The starting design was a 68-residue helical minibinder, set against a CCHC-type zinc finger protein from Benincaseae (the sequence may represent just one domain). Its first helix lay along the helical target and supplied most of the contacts, with help from the second and third.

Target: MTTAKEVWDTLQKKYDTEEARLKKYAISQYLRYQMTDDKFVEAQSHEIQKIAHEIISEGMPLDDQFQVAVIIDKLPPLWKDFKNTLRHKTKEFLLESLITRLMIEEEVRKQDKKEEVNAIPKKKPTVVLKSDLKPKGNKMK

Starting design: PTPAETYEKIRRIMRMVSVDLQVFRFLLWLGGGKAARYRREIGELERTMRFLQRLNAMTDAELMAAVN

Predicted starting complex, target first:
Amino acid sequence: MTTAKEVWDTLQKKYDTEEARLKKYAISQYLRYQMTDDKFVEAQSHEIQKIAHEIISEGMPLDDQFQVAVIIDKLPPLWKDFKNTLRHKTKEFLLESLITRLMIEEEVRKQDKKEEVNAIPKKKPTVVLKSDLKPKGNKMK
Amino acid sequence: PTPAETYEKIRRIMRMVSVDLQVFRFLLWLGGGKAARYRREIGELERTMRFLQRLNAMTDAELMAAVN
């Protein structure tokens, strides 16, 4: 049999610091954010950081390593390969350097998409092999 | 400690228990081989929250008798 006092004393011991308690709550809310492919990662990173800043402003400090891991975990599905690359490097980032790296990657993806649209095979033909003559819509955007 | 100070601690701990619950629920939602452990942790945290909710709903006299 366990009295209310014994349970209460145990909980006080387990949850002794208010900052740690508030941090866990805020971490859960922060962890709910998930980026999607239909929005820019830069904007979604700002949204995640805004949530984290609100938590910190309430007196719940979040370290950079945790923030870095969370942002990496939340990258959108089309960024899966990039996310996997970063997953093994979380300790190499500060928050600022991670955000910079994400912006660079997104710019690269924007440029690759522009090049796909603009890379309509025009007339740089060398001899075109018959296997290269397949009708292609996927190179035009 | 006064009833007001005790209620303040109860609510602080309730916020922390809520954080633990949300973390384990998120981890369970992500999947993986630890689902049974996450469910067990969730059950324990839910019982803890109900206990804290009872303390928080008590009158001052009831609360002081329960925690002292």

Binder I10, I13, F51, L52, L55 and V67 gathered around target W8, with L11 and Y15 extending that hydrophobic patch. Binder K9 and D20 hydrogen-bonded to target Q12 and Y15, respectively, and farther along, binder F26 touched target L31. All structures and outcomes here were computed, and none rests on a binding measurement. Mutations always refer to the binder, and each variant was compared with the reference, the best design up to that point.

R15K+V19I left predicted affinity about the same and was not kept. The lysine still touched target R21 but lost the arginine's salt bridge to E18, while the isoleucine met target K24 and I27 instead of K23.

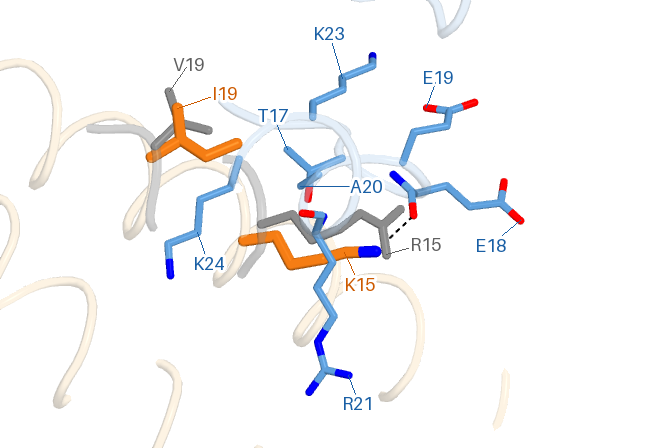
R15K+V19I near target E18, R21, K23 and K24, with old side chains gray, new ones orange and target residues blue. Only one of the repeated predictions is pictured each time, with dashes for its possible hydrogen bonds; the discussion ignores those that don't recur across predictions.

R15E increased predicted affinity and became the reference. The glutamate had no stable partner, but the binder settled differently, with its K9 forming a salt bridge to target D16 and its M16 reaching target K24. The benefit may have come from this repositioning, since the mutated residue itself only lost contacts.

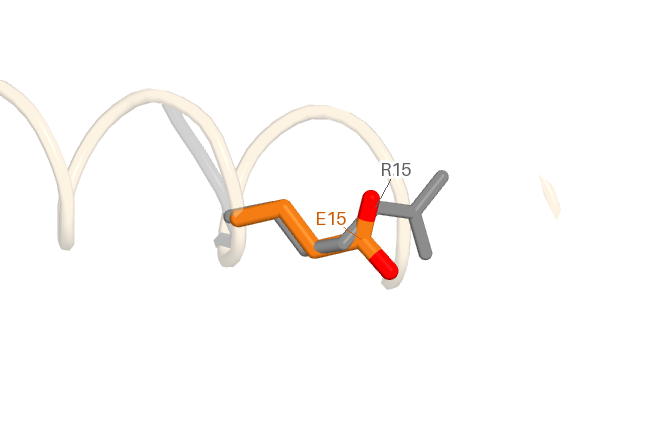
R15E, with the old binder superimposed on the new pose and no target residue near enough to draw.

With F51Y, predicted binding was essentially unchanged, and the reference stayed. The ring remained against target A4, V7, W8 and L11, and the hydroxyl added hydrogen bonding to the target backbone. Lost contacts from binder I13 and L52 may have offset that.

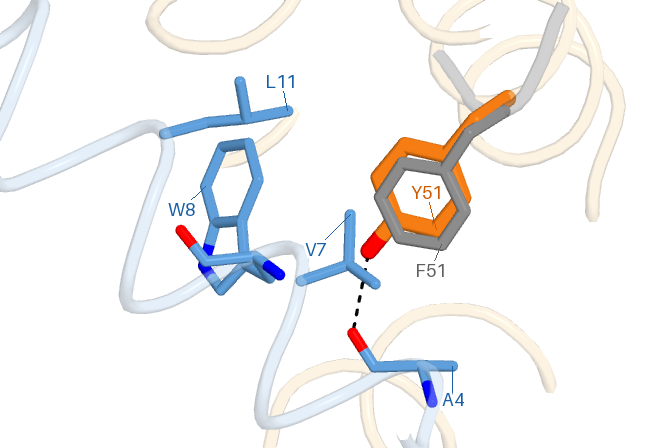
F51Y beside target A4, V7, W8 and L11.

M16Y+V23F was expected to enhance affinity and was carried forward. The tyrosine kept the methionine's neighbors, target Y15, A20, R21 and K24. The valine had only grazed the target, whereas the phenylalanine reached I27, M60 and L62. Filling that hydrophobic pocket seemed the likelier explanation, although neither mutation was tested alone.

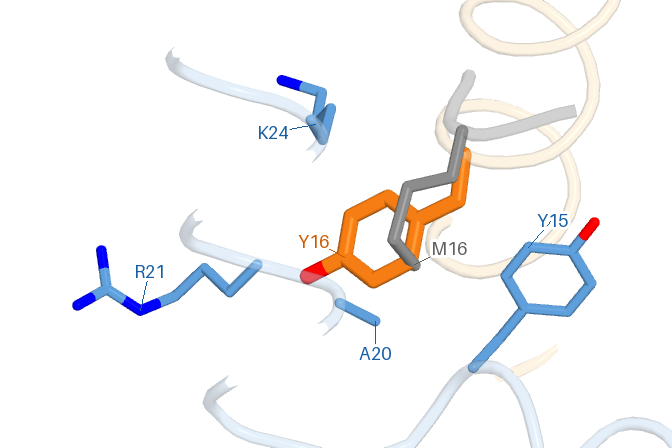
M16Y beside target Y15, A20, R21 and K24.

Predicted affinity fell sharply with I13M+F26Y, which was discarded. The methionine added a contact with target L11. The tyrosine hydrogen-bonded to the backbone of target A69 and V70 but gave up the phenylalanine's contacts with L31 and F66, and binder F23 lost target I27.

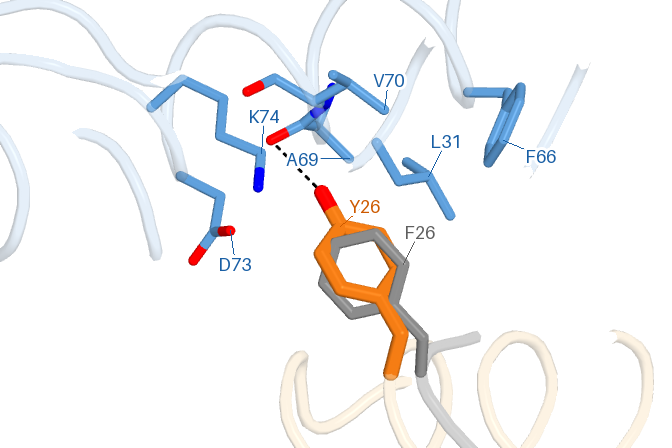
F26Y among target L31, F66, A69, V70 and D73.

I13M+T48E made no appreciable difference to predicted affinity and was set aside. The methionine again reached target L11. Where the threonine had touched only L11, the glutamate added a salt bridge to target K14 and a hydrogen bond to Y15. Binder D20 lost its own bond to that tyrosine, so the polar gains may have been partly an exchange.

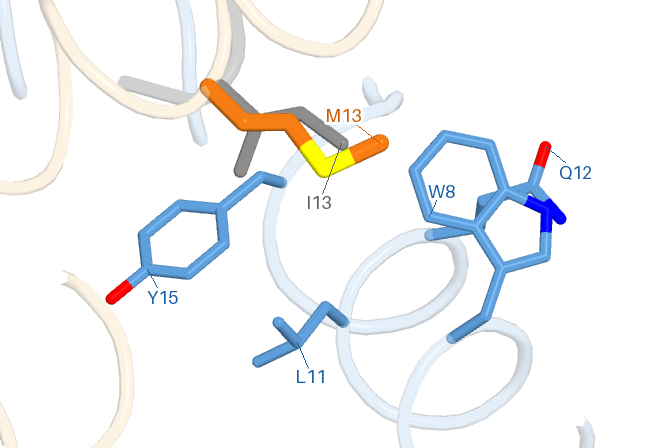
I13M beside target W8, L11, Q12 and Y15.

For K9R+N68S, predicted binding was comparable to the reference, which remained in place. The arginine preserved the interactions with target W8 and Q12 but not the salt bridge to D16, suggesting that the bridge was dispensable here. Binder position 68 only brushed target K5 as either residue.

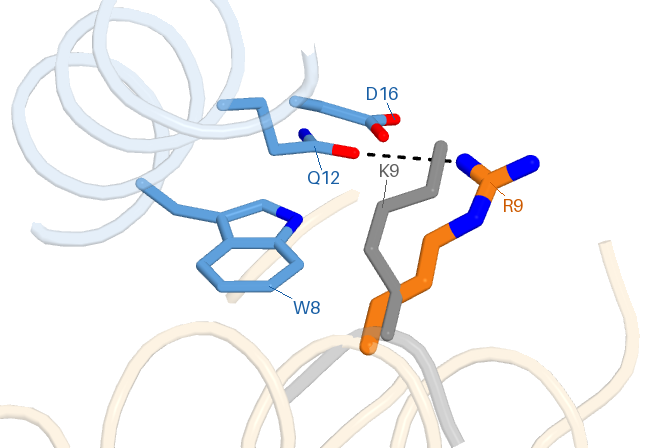
K9R beside target W8, Q12 and D16.

F26Y alone gave much weaker predicted binding and was dropped. The ring kept its neighbors, and the hydroxyl again engaged the backbone of target A69 and V70. However, binder F23 lost target M60 and L62, and binder L30 lost F66. Accommodating the hydroxyl this way apparently disturbed the adjacent hydrophobic packing.

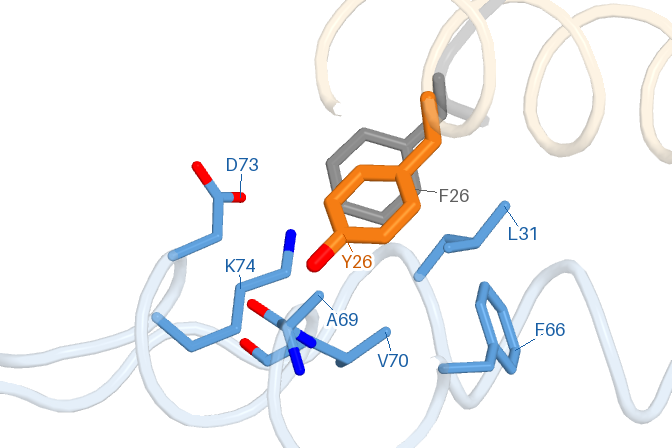
F26Y among target L31, F66, A69, V70 and D73.

D20E+F26Y greatly increased predicted affinity and became the reference. The glutamate retained the aspartate's hydrogen bond to target Y15 and salt bridge to K23, and also lay against Y15. The tyrosine now hydrogen-bonded to target D73 rather than the A69 and V70 backbone, and touched K74 instead of F66. Binder F23, F24 and L27 gained target Y30, P61 and L62, respectively.

Adding D20E had thus reversed the effect of F26Y. Perhaps the longer acid let the helix sit where both the hydroxyl and the hydrophobic residues fitted, though D20E was never tested by itself.

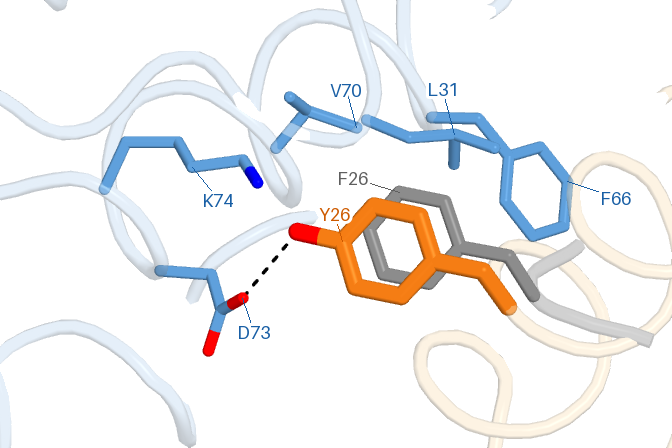
F26Y among target L31, V70, D73 and K74.

T6I+F23W was expected to reduce affinity substantially and was not retained. The isoleucine made fuller contact with target W8, and the tryptophan touched the same pocket residues as the phenylalanine. Yet binder F24, Y26 and L27 lost target P61, K74 and L62, as though the larger ring had propped the helix away.

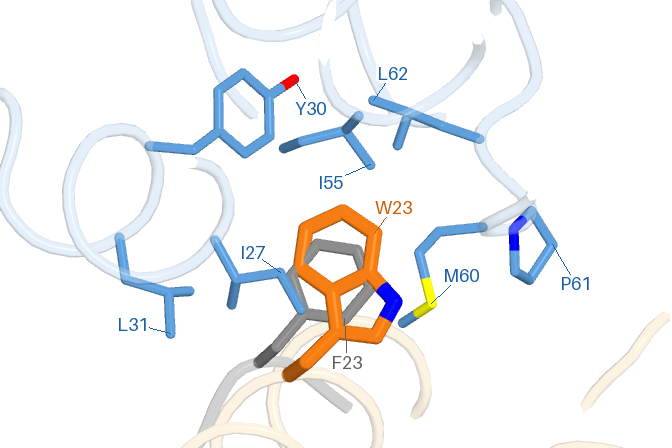
F23W among target I27, Y30, I55, M60 and L62.

Predicted binding was weaker with E20R+F51Y, so the reference held. The arginine forfeited the bonds to target Y15 and K23 and brought a positive charge near K14. The tyrosine again bonded to the target backbone, with less ring contact at A4 and W8. Since F51Y had been neutral earlier, the charge reversal was the more probable cause.

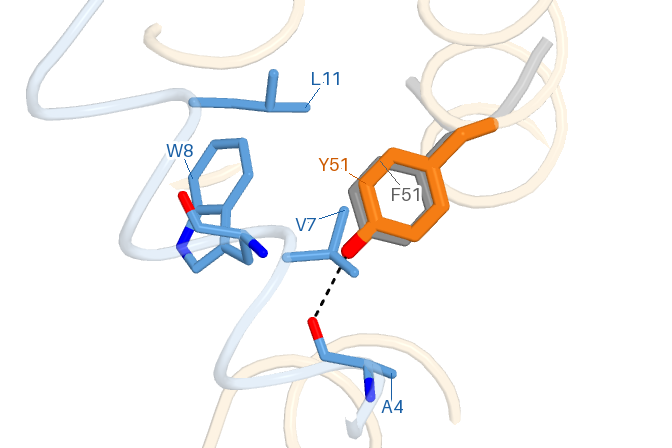
F51Y beside target A4, V7, W8 and L11.

R12L+Y26W decreased predicted affinity and was rejected. The arginine had only skimmed target D16, and the leucine found no lasting partner. The tryptophan gained target Y30 but lost the hydrogen bond to D73, while binder K9 lost its salt bridge to target D16.

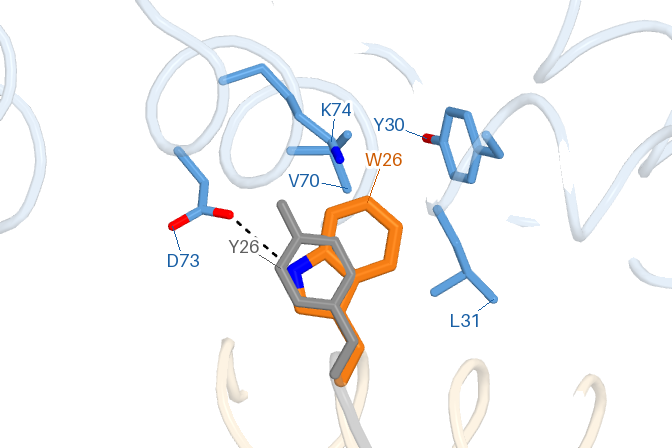
Y26W among target Y30, L31, V70, D73 and K74.

A large drop in predicted affinity followed Y16M+F24E, which was also left behind. The methionine held only target Y15, abandoning A20, R21 and K24. The glutamate lost the phenylalanine's contacts with target M60 and P61, a nonpolar surface poorly suited to a carboxylate. Either change could have contributed.

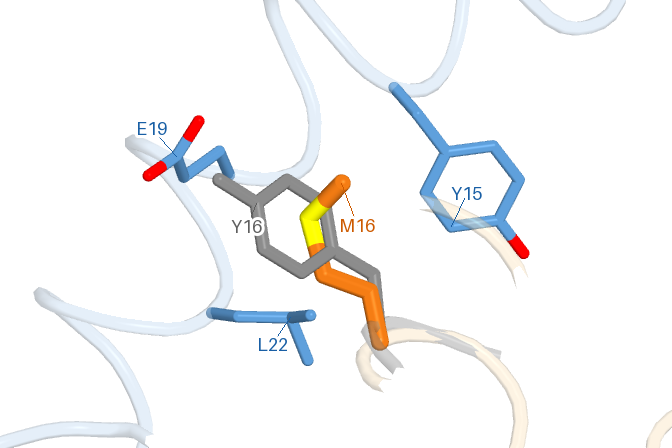
Y16M near target Y15, E19 and L22, with the old binder superimposed on the new pose.

W29F+V67I had no clear effect on predicted binding and was not adopted. Binder position 29 went from grazing target D73 to having no consistent contact, and the isoleucine rested against target W8 as the valine had.

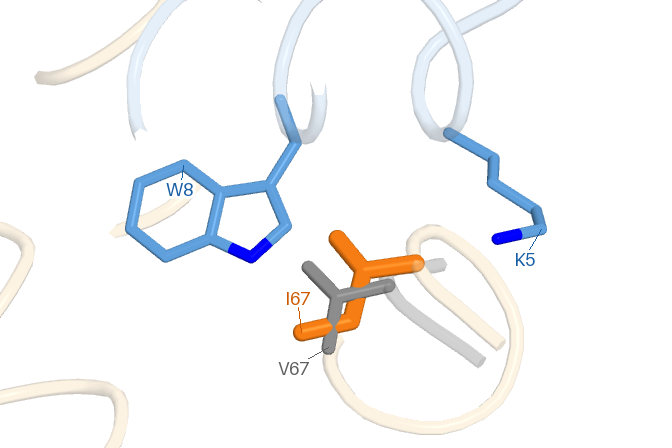
V67I beside target K5 and W8.

With Y16D, predicted affinity stayed roughly level, and the reference was unchanged. The aspartate kept target Y15 and traded the ring's broader contacts for a salt bridge to target K24. An aromatic residue therefore seemed unnecessary here, at least when a complementary charge replaced it.

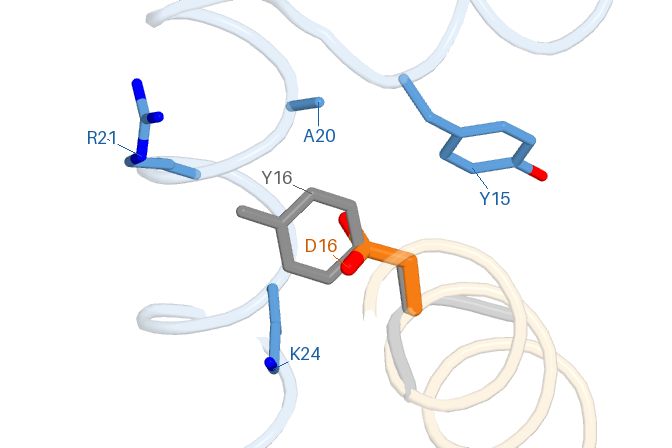
Y16D beside target Y15, A20, R21 and K24.

V19I+F23Y made predicted binding much weaker and was discarded. The isoleucine touched target K24 and I27 just as the valine had. The tyrosine, however, left the pocket formed by target I27, Y30, I55, M60 and L62 and met only F66, as the binder moved. The cost of burying a hydroxyl in that largely nonpolar pocket was a plausible reason.

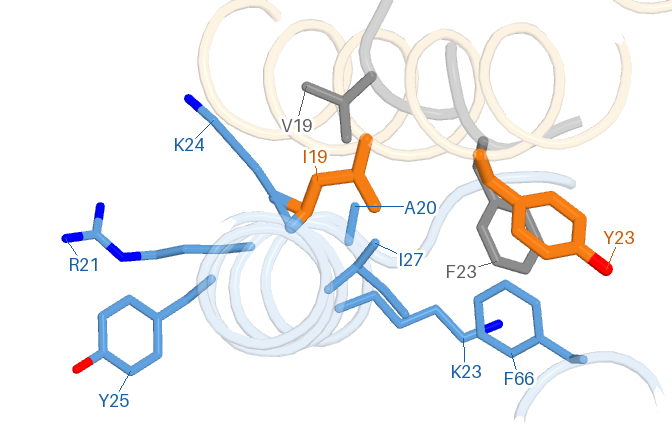
V19I+F23Y near target K23, K24, I27 and F66.

Y26W on its own reduced predicted affinity and was not kept. The indole added target Y30 and this time did hydrogen-bond to D73, so losing that bond could not account for both tryptophan variants. The contacts offered no clear explanation, though the bulkier ring may have fitted less well.

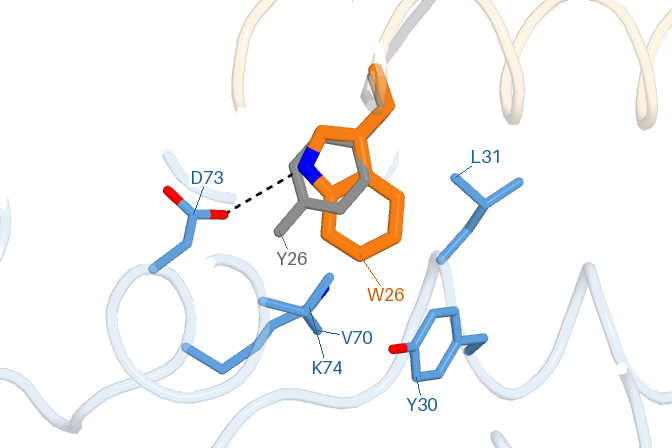
Y26W among target Y30, L31, V70, D73 and K74.

Predicted affinity decreased markedly for K9F+I13A, and the reference stood. The phenylalanine spread over target W8, L11, Q12 and Y15 but could not make the lysine's bonds to Q12 and D16. The alanine retained only target Y15, giving up W8 and Q12. The new ring apparently did not compensate for those combined losses.

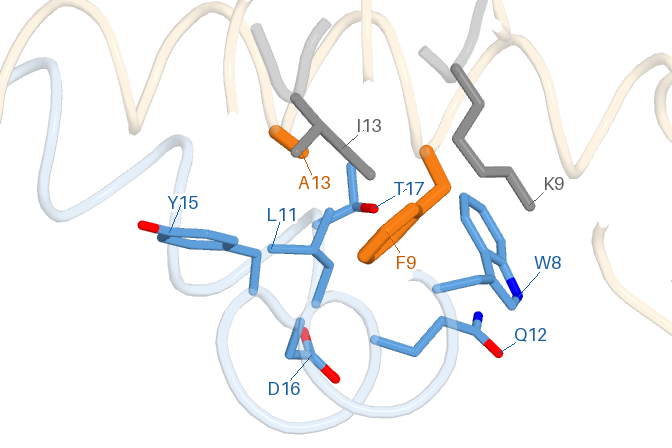
K9F+I13A near target W8, L11, Q12, Y15 and D16.

K9H+L27N was expected to reduce affinity greatly and was dropped. The histidine stayed against target W8 and Q12, with a hydrogen bond to D16 replacing the salt bridge. The asparagine lost the leucine's hold on target L62 and F66, the binder shifted, and its F23 lost target I27, Y30 and I55. Placing a polar residue at this hydrophobic site may have loosened the whole cluster.

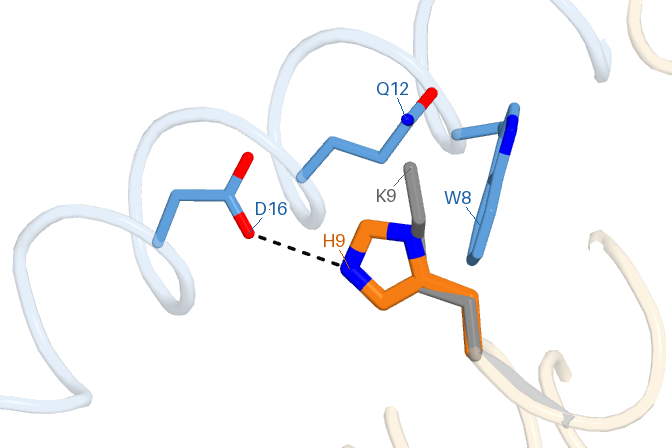
K9H near target W8, Q12 and D16, with the old binder superimposed on the new pose.

The best design overall was R15E+M16Y+D20E+V23F+F26Y, with a confidently modelled interface and much stronger predicted binding than the start.

Final design: PTPAETYEKIRRIMEYVSVELQFFRYLLWLGGGKAARYRREIGELERTMRFLQRLNAMTDAELMAAVN

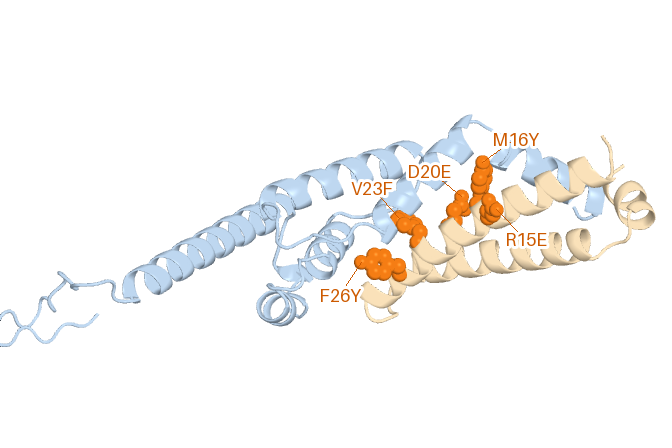
The final complex, with the target pale blue, the binder pale orange and the mutated side chains as orange spheres.

For this target, the predictions favored a binder spanning two hydrophobic regions. Around target W8, L11 and Y15, that meant nonpolar side chains at binder positions 10, 13, 51, 52, 55 and 67, with a long basic residue at 9 reaching target Q12. In the pocket lined by target I27, Y30, I55, M60 and L62, it meant phenylalanine at 23, flanked by hydrophobic F24 and L27.

Between those regions, the predictions favored glutamate at binder position 20, facing target Y15 and K23, and glutamate over a basic residue at 15, while 16 accepted tyrosine or aspartate. Tyrosine at 26, bonded to target D73, was favored only together with binder E20. They argued against tryptophan at 26 and, on the evidence of paired mutations, against larger or hydroxylated rings at 23, polar residues at 24 or 27, arginine at 20, and replacing K9 with phenylalanine while trimming I13 to alanine.